# A helical minibinder against a glutaredoxin-like protein

The starting design is a 94-residue minibinder that lays its second helix against a helix and neighboring strands of its target, a glutaredoxin-like protein from Unionidae. All structures and outcomes described here come from prediction rather than measurement.

Target sequence: MISLNQFRVLLAPLSFRLKTPAGLCSNDHCVRRLQLLMQMSTNSADKPLPKLFMFTKPQCGLCEEAKEVLKPYQHRFHFEEVNILLPENKEWFEKYRYEIPVFHFEGEFLMKYCVNTKVLETALKEYETFPL

Starting binder: QLSKKERKKILKSLIKILKKELKKTKRFFERIKLQVAISVTKDLEKKDNPEYYAEAAEIIAQVASSSKDPKVKKIIEIVLTTILTLLGITFFNQ

In silico complex, binder last:
């Protein structure tokens, strides 16, 4: 069994090499690394990623532009689109139909019309440093 | 009427007020609102035109309207009012 220090050395390149060159990350190597991670202590709980909701509709040009701006940040949150035209979302339709896209961060309004990267980055940094 | 130097001095005073309140603020979402207001106000020192003042005012108005702490809300509203005043007297003085 590899020591915890050897695991930490192996894990450091994994975060840097998620897109490793072909031939360095075979299915067998990736599976072994995942199995070794699973065999390590589970008491090292990572803070869950924050939830970012985008209130949207089909054929929304501003919504598609917003998603392009979000791409560099996608590893820092769990993203969900809420289609305000669905019958179950009638409350959101009444509230947001003239303001989409609208973004909620961890259940609270954050920004609307476009992604402001200053606002988004501030929320992400505060969440990431905020103790559980 | 106001010079760029005078506007920058006013913006720095707003940032100081916001940072003072941030030191007292422990609630997650209220801290985010203050930090956003600080960041947006700092950007106006570099982006000295009416489009950026209007953009800043919109963002600050949104975070002020969503604040649930009366002290945080009032301070952010003072910043908003000041930025709107600077926009009006600096760029629409014709």
């Amino acid at each position: 069994m590899i020591s915890l220090n050897q695991f930490r050395v192996l894990l450091a390149p994994l975060s840097f090499r998620l897109k490793t060159p072909a031939g360095l990350c075979s299915n067998d190597h990736c599976v072994r690394r995942l199995q070794l991670l699973m065999q390590m202590s589970t008491n090292s709980a990572d803070k869950p990623l924050p939830k970012l909701f985008m209130f949207t509709k089909p054929q929304c040009g501003l919504c598609e532009e917003a998603k392009e701006v979000l791409k560099p940040y996608q590893h820092r949150f769990h993203f969900e689109e809420v289609n305000i035209l669905l019958p179950e979302n009638k409350e959101w339709f009444e509230k947001y139909r003239y303001e989409i896209p609208v973004f909620h961060f961890e259940g609270e309004f954050l920004m609307k019309y476009c992604v402001n990267t200053k606002v988004l980055e501030t929320a992400l940094k505060e969440y990431e440093t905020f103790p559980l | 009427q106001l010079s760029k130097k005078e506007r920058k001095k006013i913006l720095k005073s707003l940032i100081k007020i916001l940072k003072k309140e941030l030191k007292k603020t422990k609630r997650f979402f209220e801290r985010i609102k203050l930090q956003v207001a600080i960041s947006v106000t700092k950007d106006l020192e570099k982006k000295d035109n009416p489009e950026y003042y209007a953009e800043a005012a919109e963002i600050i108005a949104q975070v002020a309207s969503s604040s649930k702490d009366p002290k945080v809300k009032k301070i952010i509203e003072i910043v908003l009012t000041t930025i709107l005043t600077l926009l009006g007297i600096t760029f629409f003085n014709q």

On binder helix 2, Phe28 rests against target Phe105, Glu126, Tyr127 and Phe130, while Phe29 lies on target Glu106 and Glu108. Binder Ile32 covers target Ala123 and Glu126, and Val36 covers target Val119 and Thr122. Four salt bridges join the chains: binder Arg31 to target Glu126, binder Asp43 to target Lys118, and binder Lys33 and Lys68 to target Glu108. From helix 3, binder Gln62 reaches target Phe109 and Lys112.

Each trial makes one or two swaps in the binder and is compared with the reference, the best design so far.

## Helix 2 against the target helix

In trial 1, Ser39Asp receives an unfavorable verdict on predicted binding. The serine sits against target Lys118, and with aspartate the binder has no reliable placement. An acid beside a lysine looks attractive, but this lysine already pairs with binder Asp43, and a second carboxylate may gain too little to offset its loss of water.

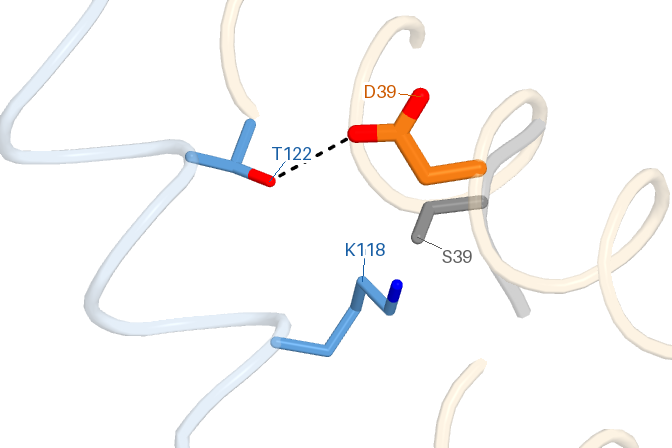
Ser39Asp near target Lys118 and Thr122, with the old side chain in gray, the new one in orange and target residues in blue. Only one of the repeated predictions is pictured each time, with dashes for its possible hydrogen bonds; the discussion ignores those that don't recur across predictions.

Trial 2 combines Val36Pro and Ser39Lys, which weaken predicted binding. The reference's contacts with target Val119, Thr122 and Lys118 give way to an uncertain pose. Proline tends to disrupt a helix, and the new lysine could repel target Lys118, so either swap might be responsible.

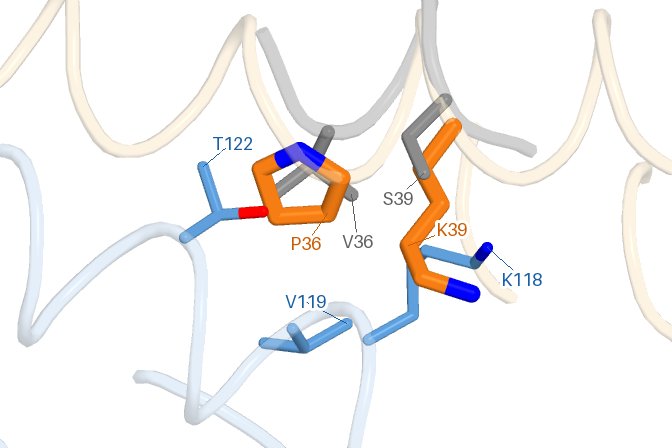
Val36Pro and Ser39Lys, overlaid on the reference pose beside target Lys118, Val119 and Thr122.

With Gln35Tyr and Ser39Asp in place, the binder of trial 3 is expected to underperform the reference. Gln35 donates a hydrogen bond to target Glu126, but the variant cannot be placed well enough to show what tyrosine does. Since Ser39Asp is unfavorable alone, the trial says little about the ring.

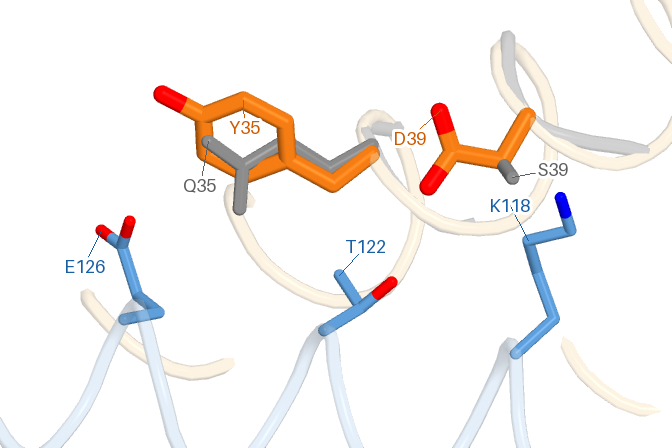
Gln35Tyr and Ser39Asp, overlaid on the reference pose beside target Lys118, Thr122 and Glu126.

Carrying Gln35Lys and Ser39Gln, the trial 4 design is predicted to bind about as before. In a shifted pose, Lys35 replaces the hydrogen bond to target Glu126 with a salt bridge and leans on target Thr122. Gln39 only grazes target Lys118, where serine sat against it. A gain and a loss may be cancelling, and the reference stays.

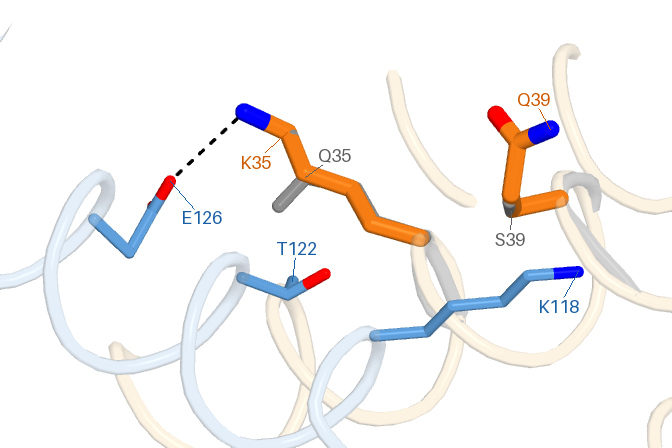
Gln35Lys and Ser39Gln near target Lys118, Thr122 and Glu126, with the old binder overlaid on the new pose.

## Helix 2 and the target's charged residues

For Phe29Tyr with Val36Gly, trial 5 gives a loss in predicted binding. The original residues cover target Glu106 and Glu108 at one site and Val119 and Thr122 at the other, and the variant has no dependable pose. Glycine removes a hydrophobic side chain and favors helices poorly, making it a plausible cause, although the tyrosine is not tested separately.

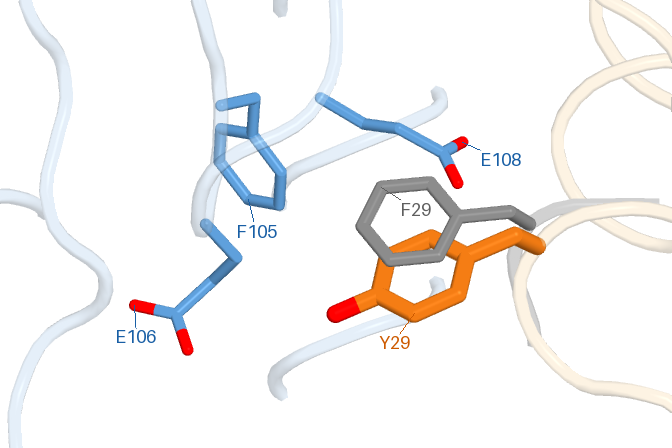
Phe29Tyr, overlaid on the reference pose beside target Phe105, Glu106 and Glu108.

Turning to Asp43Glu and Glu55Gln in trial 6, the computed verdict is unfavorable. Asp43 bridges to target Lys118, whereas Glu55 on helix 3 only brushes target Asn116. The variant's position is unresolved. Glutamate keeps the charge at position 43, so its extra length may suit the salt bridge poorly.

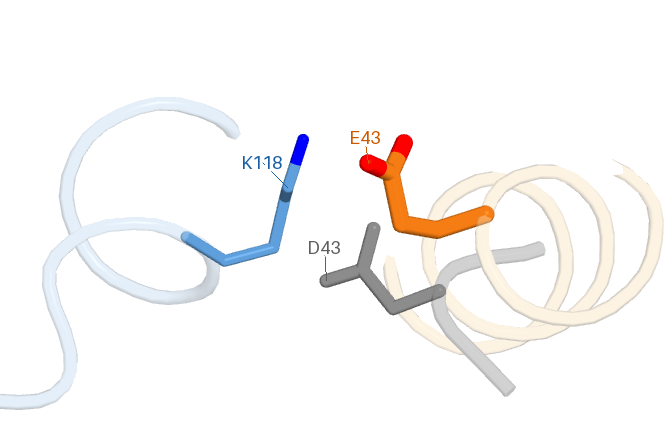
Asp43Glu beside target Lys118.

Arg31His and Asp43Glu, in trial 7, lower the predicted affinity. These swaps alter the salt bridges to target Glu126 and Lys118 together, and no trustworthy pose emerges. Histidine is shorter than arginine and mostly uncharged. Asp43Glu has now appeared in two losses, which casts suspicion on it without isolating it.

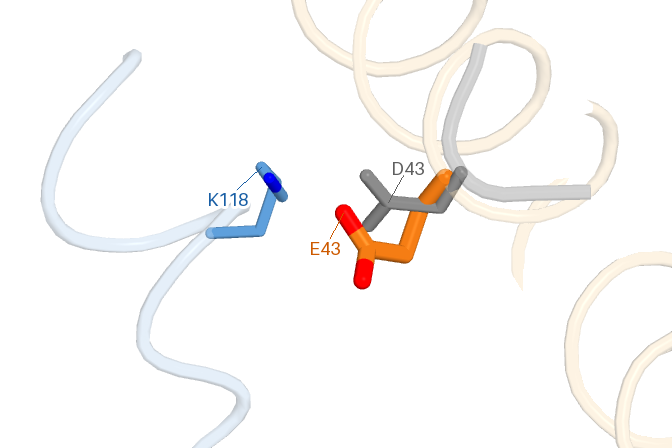
Asp43Glu, overlaid on the reference pose beside target Lys118.

With Arg31Gln and Ile32Leu, the trial 8 binder is predicted to fall short of the reference. Glutamine cannot reproduce the salt bridge to target Glu126, and leucine branches differently from the isoleucine that fits against target Ala123 and Glu126. The variant's placement is too uncertain to distinguish the effects of charge and shape.

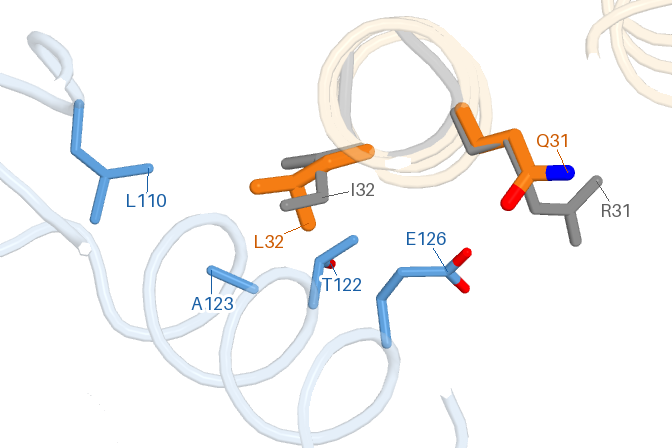
Arg31Gln and Ile32Leu, overlaid on the reference pose beside target Leu110, Thr122, Ala123 and Glu126.

Given Phe29His and Asn93His in trial 9, the binder is predicted to bind far more readily. His29 keeps the phenylalanine's contacts with target Glu106 and Glu108 and adds a hydrogen bond to the Glu106 backbone. Elsewhere, binder Arg27 gains a salt bridge to target Glu108, Lys68 settles against that same residue, and Gln62 hydrogen-bonds to the backbone of target Lys112.

Position 93 has no lasting target contact in either design. The likelier explanation is therefore that a polar ring suits this acidic patch, though the swaps are not separated. Both enter the new reference.

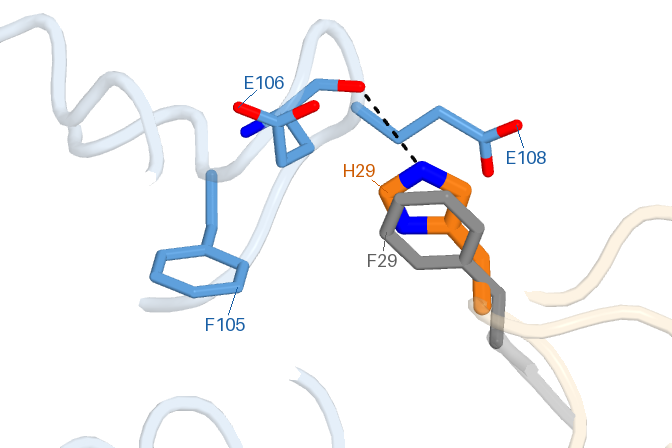
Phe29His beside target Phe105, Glu106 and Glu108.

Trial 10 examines Gln35Lys alone, and the result is a gain in predicted binding. The pose shifts, and the hydrogen bond to target Glu126 becomes a salt bridge, with the lysine chain also lying along the glutamate. Charge pairing probably explains the benefit, which Ser39Gln or the different background may have masked in trial 4. Lys35 is carried forward.

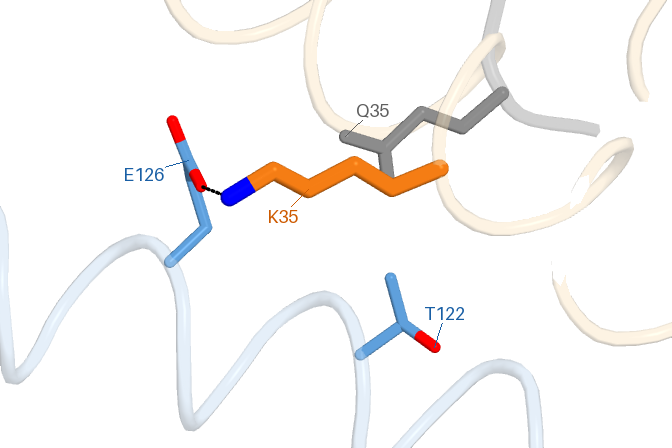
Gln35Lys beside target Thr122 and Glu126.

## Helix 3, the loops and the acidic patch

For Tyr52Lys in trial 11, the verdict on predicted binding is neutral. Neither residue at this helix 3 position keeps in touch with the target, which probably explains why so different a side chain is tolerated. The reference retains tyrosine.

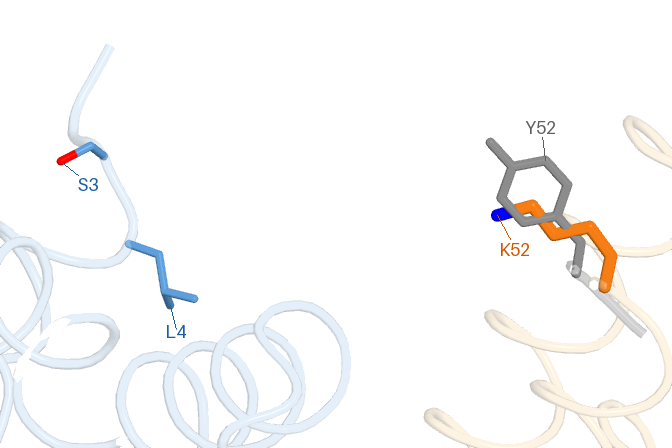
Tyr52Lys, shown with target Ser3 and Leu4.

Trial 12 pairs Arg31Ala with Lys68Leu and weakens modelled binding. Arg31 and the loop residue Lys68 form salt bridges to target Glu126 and Glu108, respectively. In the shifted pose, their nonpolar replacements hardly reach those partners. Losing both charge pairs is a reasonable explanation, but the share of each is unknown.

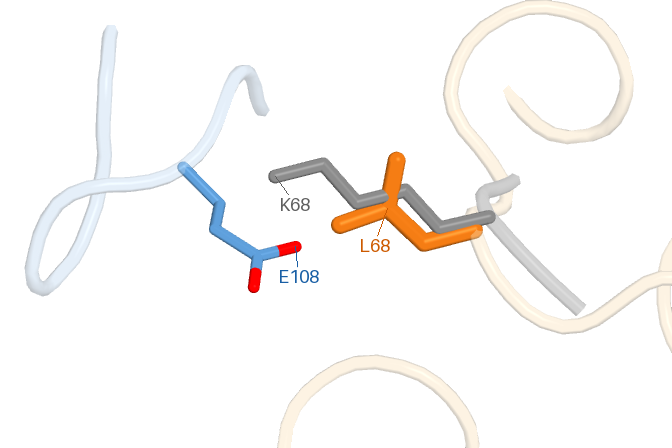
Lys68Leu beside target Glu108.

With Arg27Asn and Arg31His in place, the trial 13 binder is expected to roughly match the reference and is not adopted. The pose moves, and Asn27 gives up the loop's salt bridge to target Glu108. His31 trades its predecessor's salt bridge for a hydrogen bond and close contact with target Glu126. A polar partner may thus suffice at position 31, and the Arg27 bridge appears dispensable in this setting.

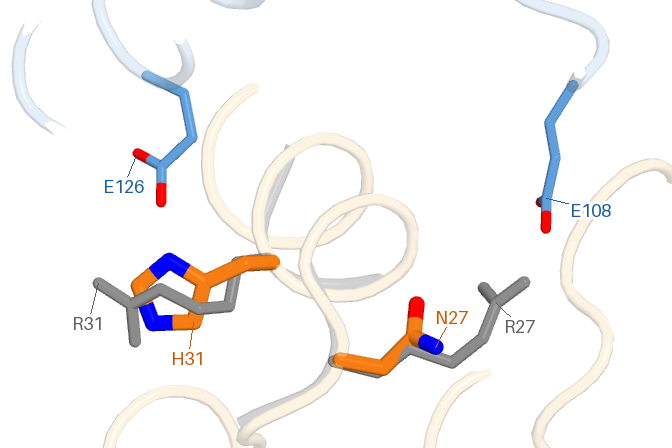
Arg27Asn and Arg31His beside target Glu108 and Glu126.

Bearing His29Gln and Glu55Gln, the trial 14 design is predicted to bind much as the reference does. In an adjusted pose, Gln29 hydrogen-bonds to the backbone of target Phe105 and Glu106 and rests on Glu108, though no longer on Glu106. Position 55 stays clear of the target. Glutamine seems able to fill the histidine's polar role, but the reference is unchanged.

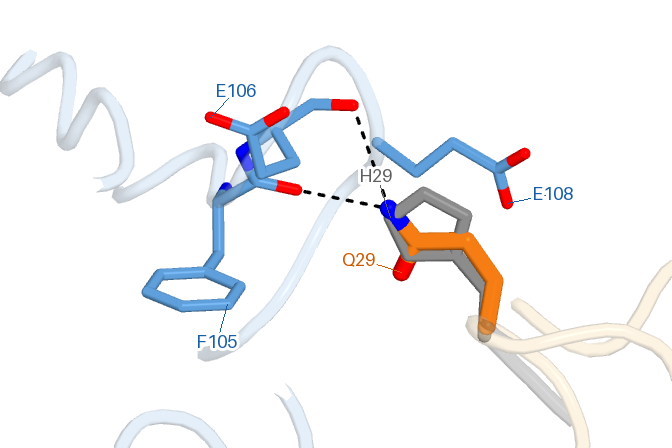
His29Gln beside target Phe105, Glu106 and Glu108.

For His29Lys with Tyr52Leu, trial 15 gives a large loss in predicted binding. Lys29 preserves the backbone hydrogen bond to target Glu106 and the contacts with Glu106 and Glu108, while position 52 remains out of contact, so these sites alone do not explain the result.

The pose shifts, however. Binder Arg27 loses its bridge to target Glu108, Lys68 no longer nestles against that residue, and Phe28 leaves target Phe105. Lys29 may unsettle its neighbors, although an effect of Leu52 on the fold cannot be excluded.

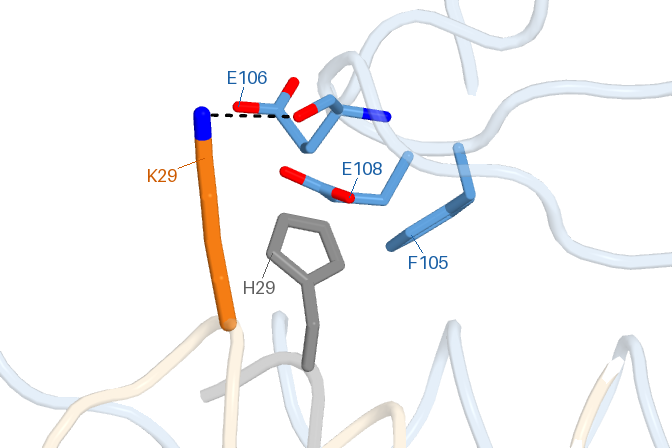
His29Lys beside target Phe105, Glu106 and Glu108.

## The hydrophobic contacts and their polar rim

Looking at Phe28Leu and Gln62Met in trial 16, the computed verdict is favorable. As the pose shifts, Leu28 lets go of target Phe105 but keeps Glu106, Glu126, Tyr127 and Phe130. Met62 gives up the contact and backbone hydrogen bond with target Lys112 and lies against target Phe109 and Met111, a good chemical match for its nonpolar chain.

Binder His29 also gains a hydrogen bond to the backbone of target Phe105, perhaps because the smaller leucine leaves room. Neither swap can be credited alone, and both join the reference.

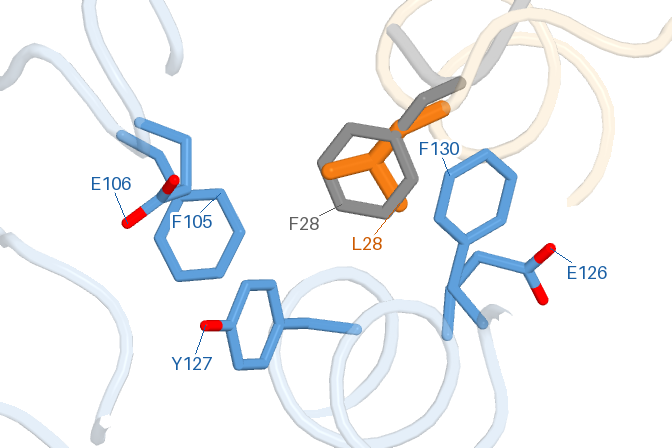
Phe28Leu among target Phe105, Glu106, Glu126, Tyr127 and Phe130.

Ser39Gln and Asp43Gln, in trial 17, greatly weaken predicted binding. In the reference, Ser39 touches and hydrogen-bonds to target Lys118, while Asp43 pairs with its charge. With two longer, neutral side chains, the binder has no convincing pose. Since Ser39Gln was part of a neutral result earlier, the lost charge is the stronger suspect.

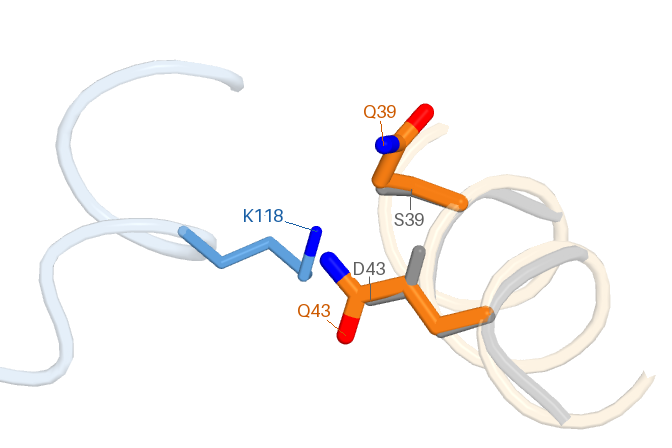
Ser39Gln and Asp43Gln, overlaid on the reference pose beside target Lys118.

With Leu28Met and Met62Pro, the trial 18 binder is expected to underperform the reference. Met28 keeps target Glu106, Tyr127 and Phe130 but loses Glu126. Pro62 keeps target Phe109, exchanges Met111 for Lys112, and may strain helix 3. Binder His29 also loses its bond to the target Phe105 backbone. Binder Lys33 gains a salt bridge to target Glu108, but binder Glu30 approaches the same acid, and repulsion may offset that gain.

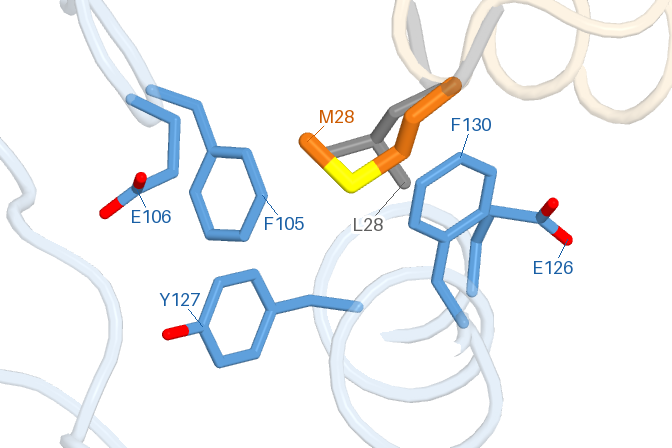
Leu28Met among target Phe105, Glu106, Glu126, Tyr127 and Phe130.

Carrying Arg27Lys and Lys35Tyr, the trial 19 design is predicted to bind less readily. Lys27 does not sustain the bridge to target Glu108, and Tyr35 touches target Glu126 without pairing with its charge. Binder Ser39 and Lys68 also stop resting against target Lys118 and Glu108, respectively. Trials 10 and 13 suggest that position 35 matters more, though it is not isolated here.

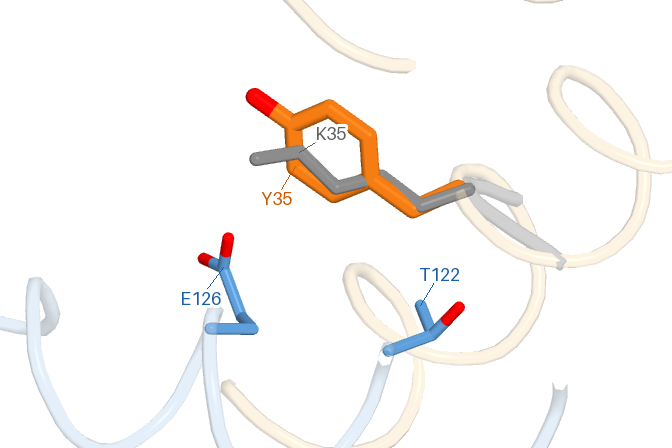
Lys35Tyr beside target Thr122 and Glu126.

## What the target asks of a binder

The best design is the reference from trial 16, which carries Phe28Leu, Phe29His, Gln35Lys, Gln62Met and Asn93His. Its interface is modelled with confidence, and it is predicted to bind far better than the start.

Final binder: QLSKKERKKILKSLIKILKKELKKTKRLHERIKLKVAISVTKDLEKKDNPEYYAEAAEIIAMVASSSKDPKVKKIIEIVLTTILTLLGITFFHQ

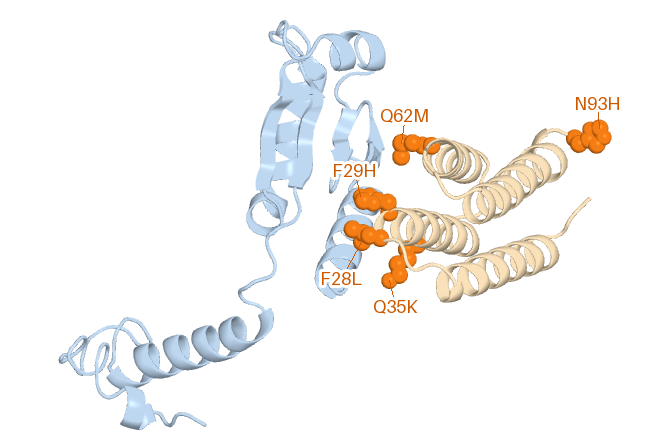
The final complex, with the target in pale blue, the binder in pale orange and the side chains that differ from the start as orange spheres.

The predictions favor nonpolar side chains at four binder positions: Leu28 against target Tyr127 and Phe130, Ile32 against target Phe105 and Ala123, Val36 against target Val119 and Thr122, and Met62 against target Phe109 and Met111. The evidence for each comes from paired swaps.

Around these, they favor closely matched polar groups. Binder position 29 suits histidine or glutamine, which can hydrogen-bond to the backbone of target Phe105 and Glu106. Target Glu126 is best served by lysine at 35, together with arginine or perhaps histidine at 31. Target Lys118 prefers the small Ser39 and the acidic Asp43. Binder Lys68 and Arg27 flank target Glu108, although Arg27 seems replaceable.

The predictions argue against aspartate at 39 and, less directly, against proline or glycine in the contacting helices, lengthening or neutralizing Asp43, and stripping the polar partners from the target's glutamates. Opposite charge alone is no guide: the designs with Asp39 and Lys29 both offer it, and both are predicted to bind worse.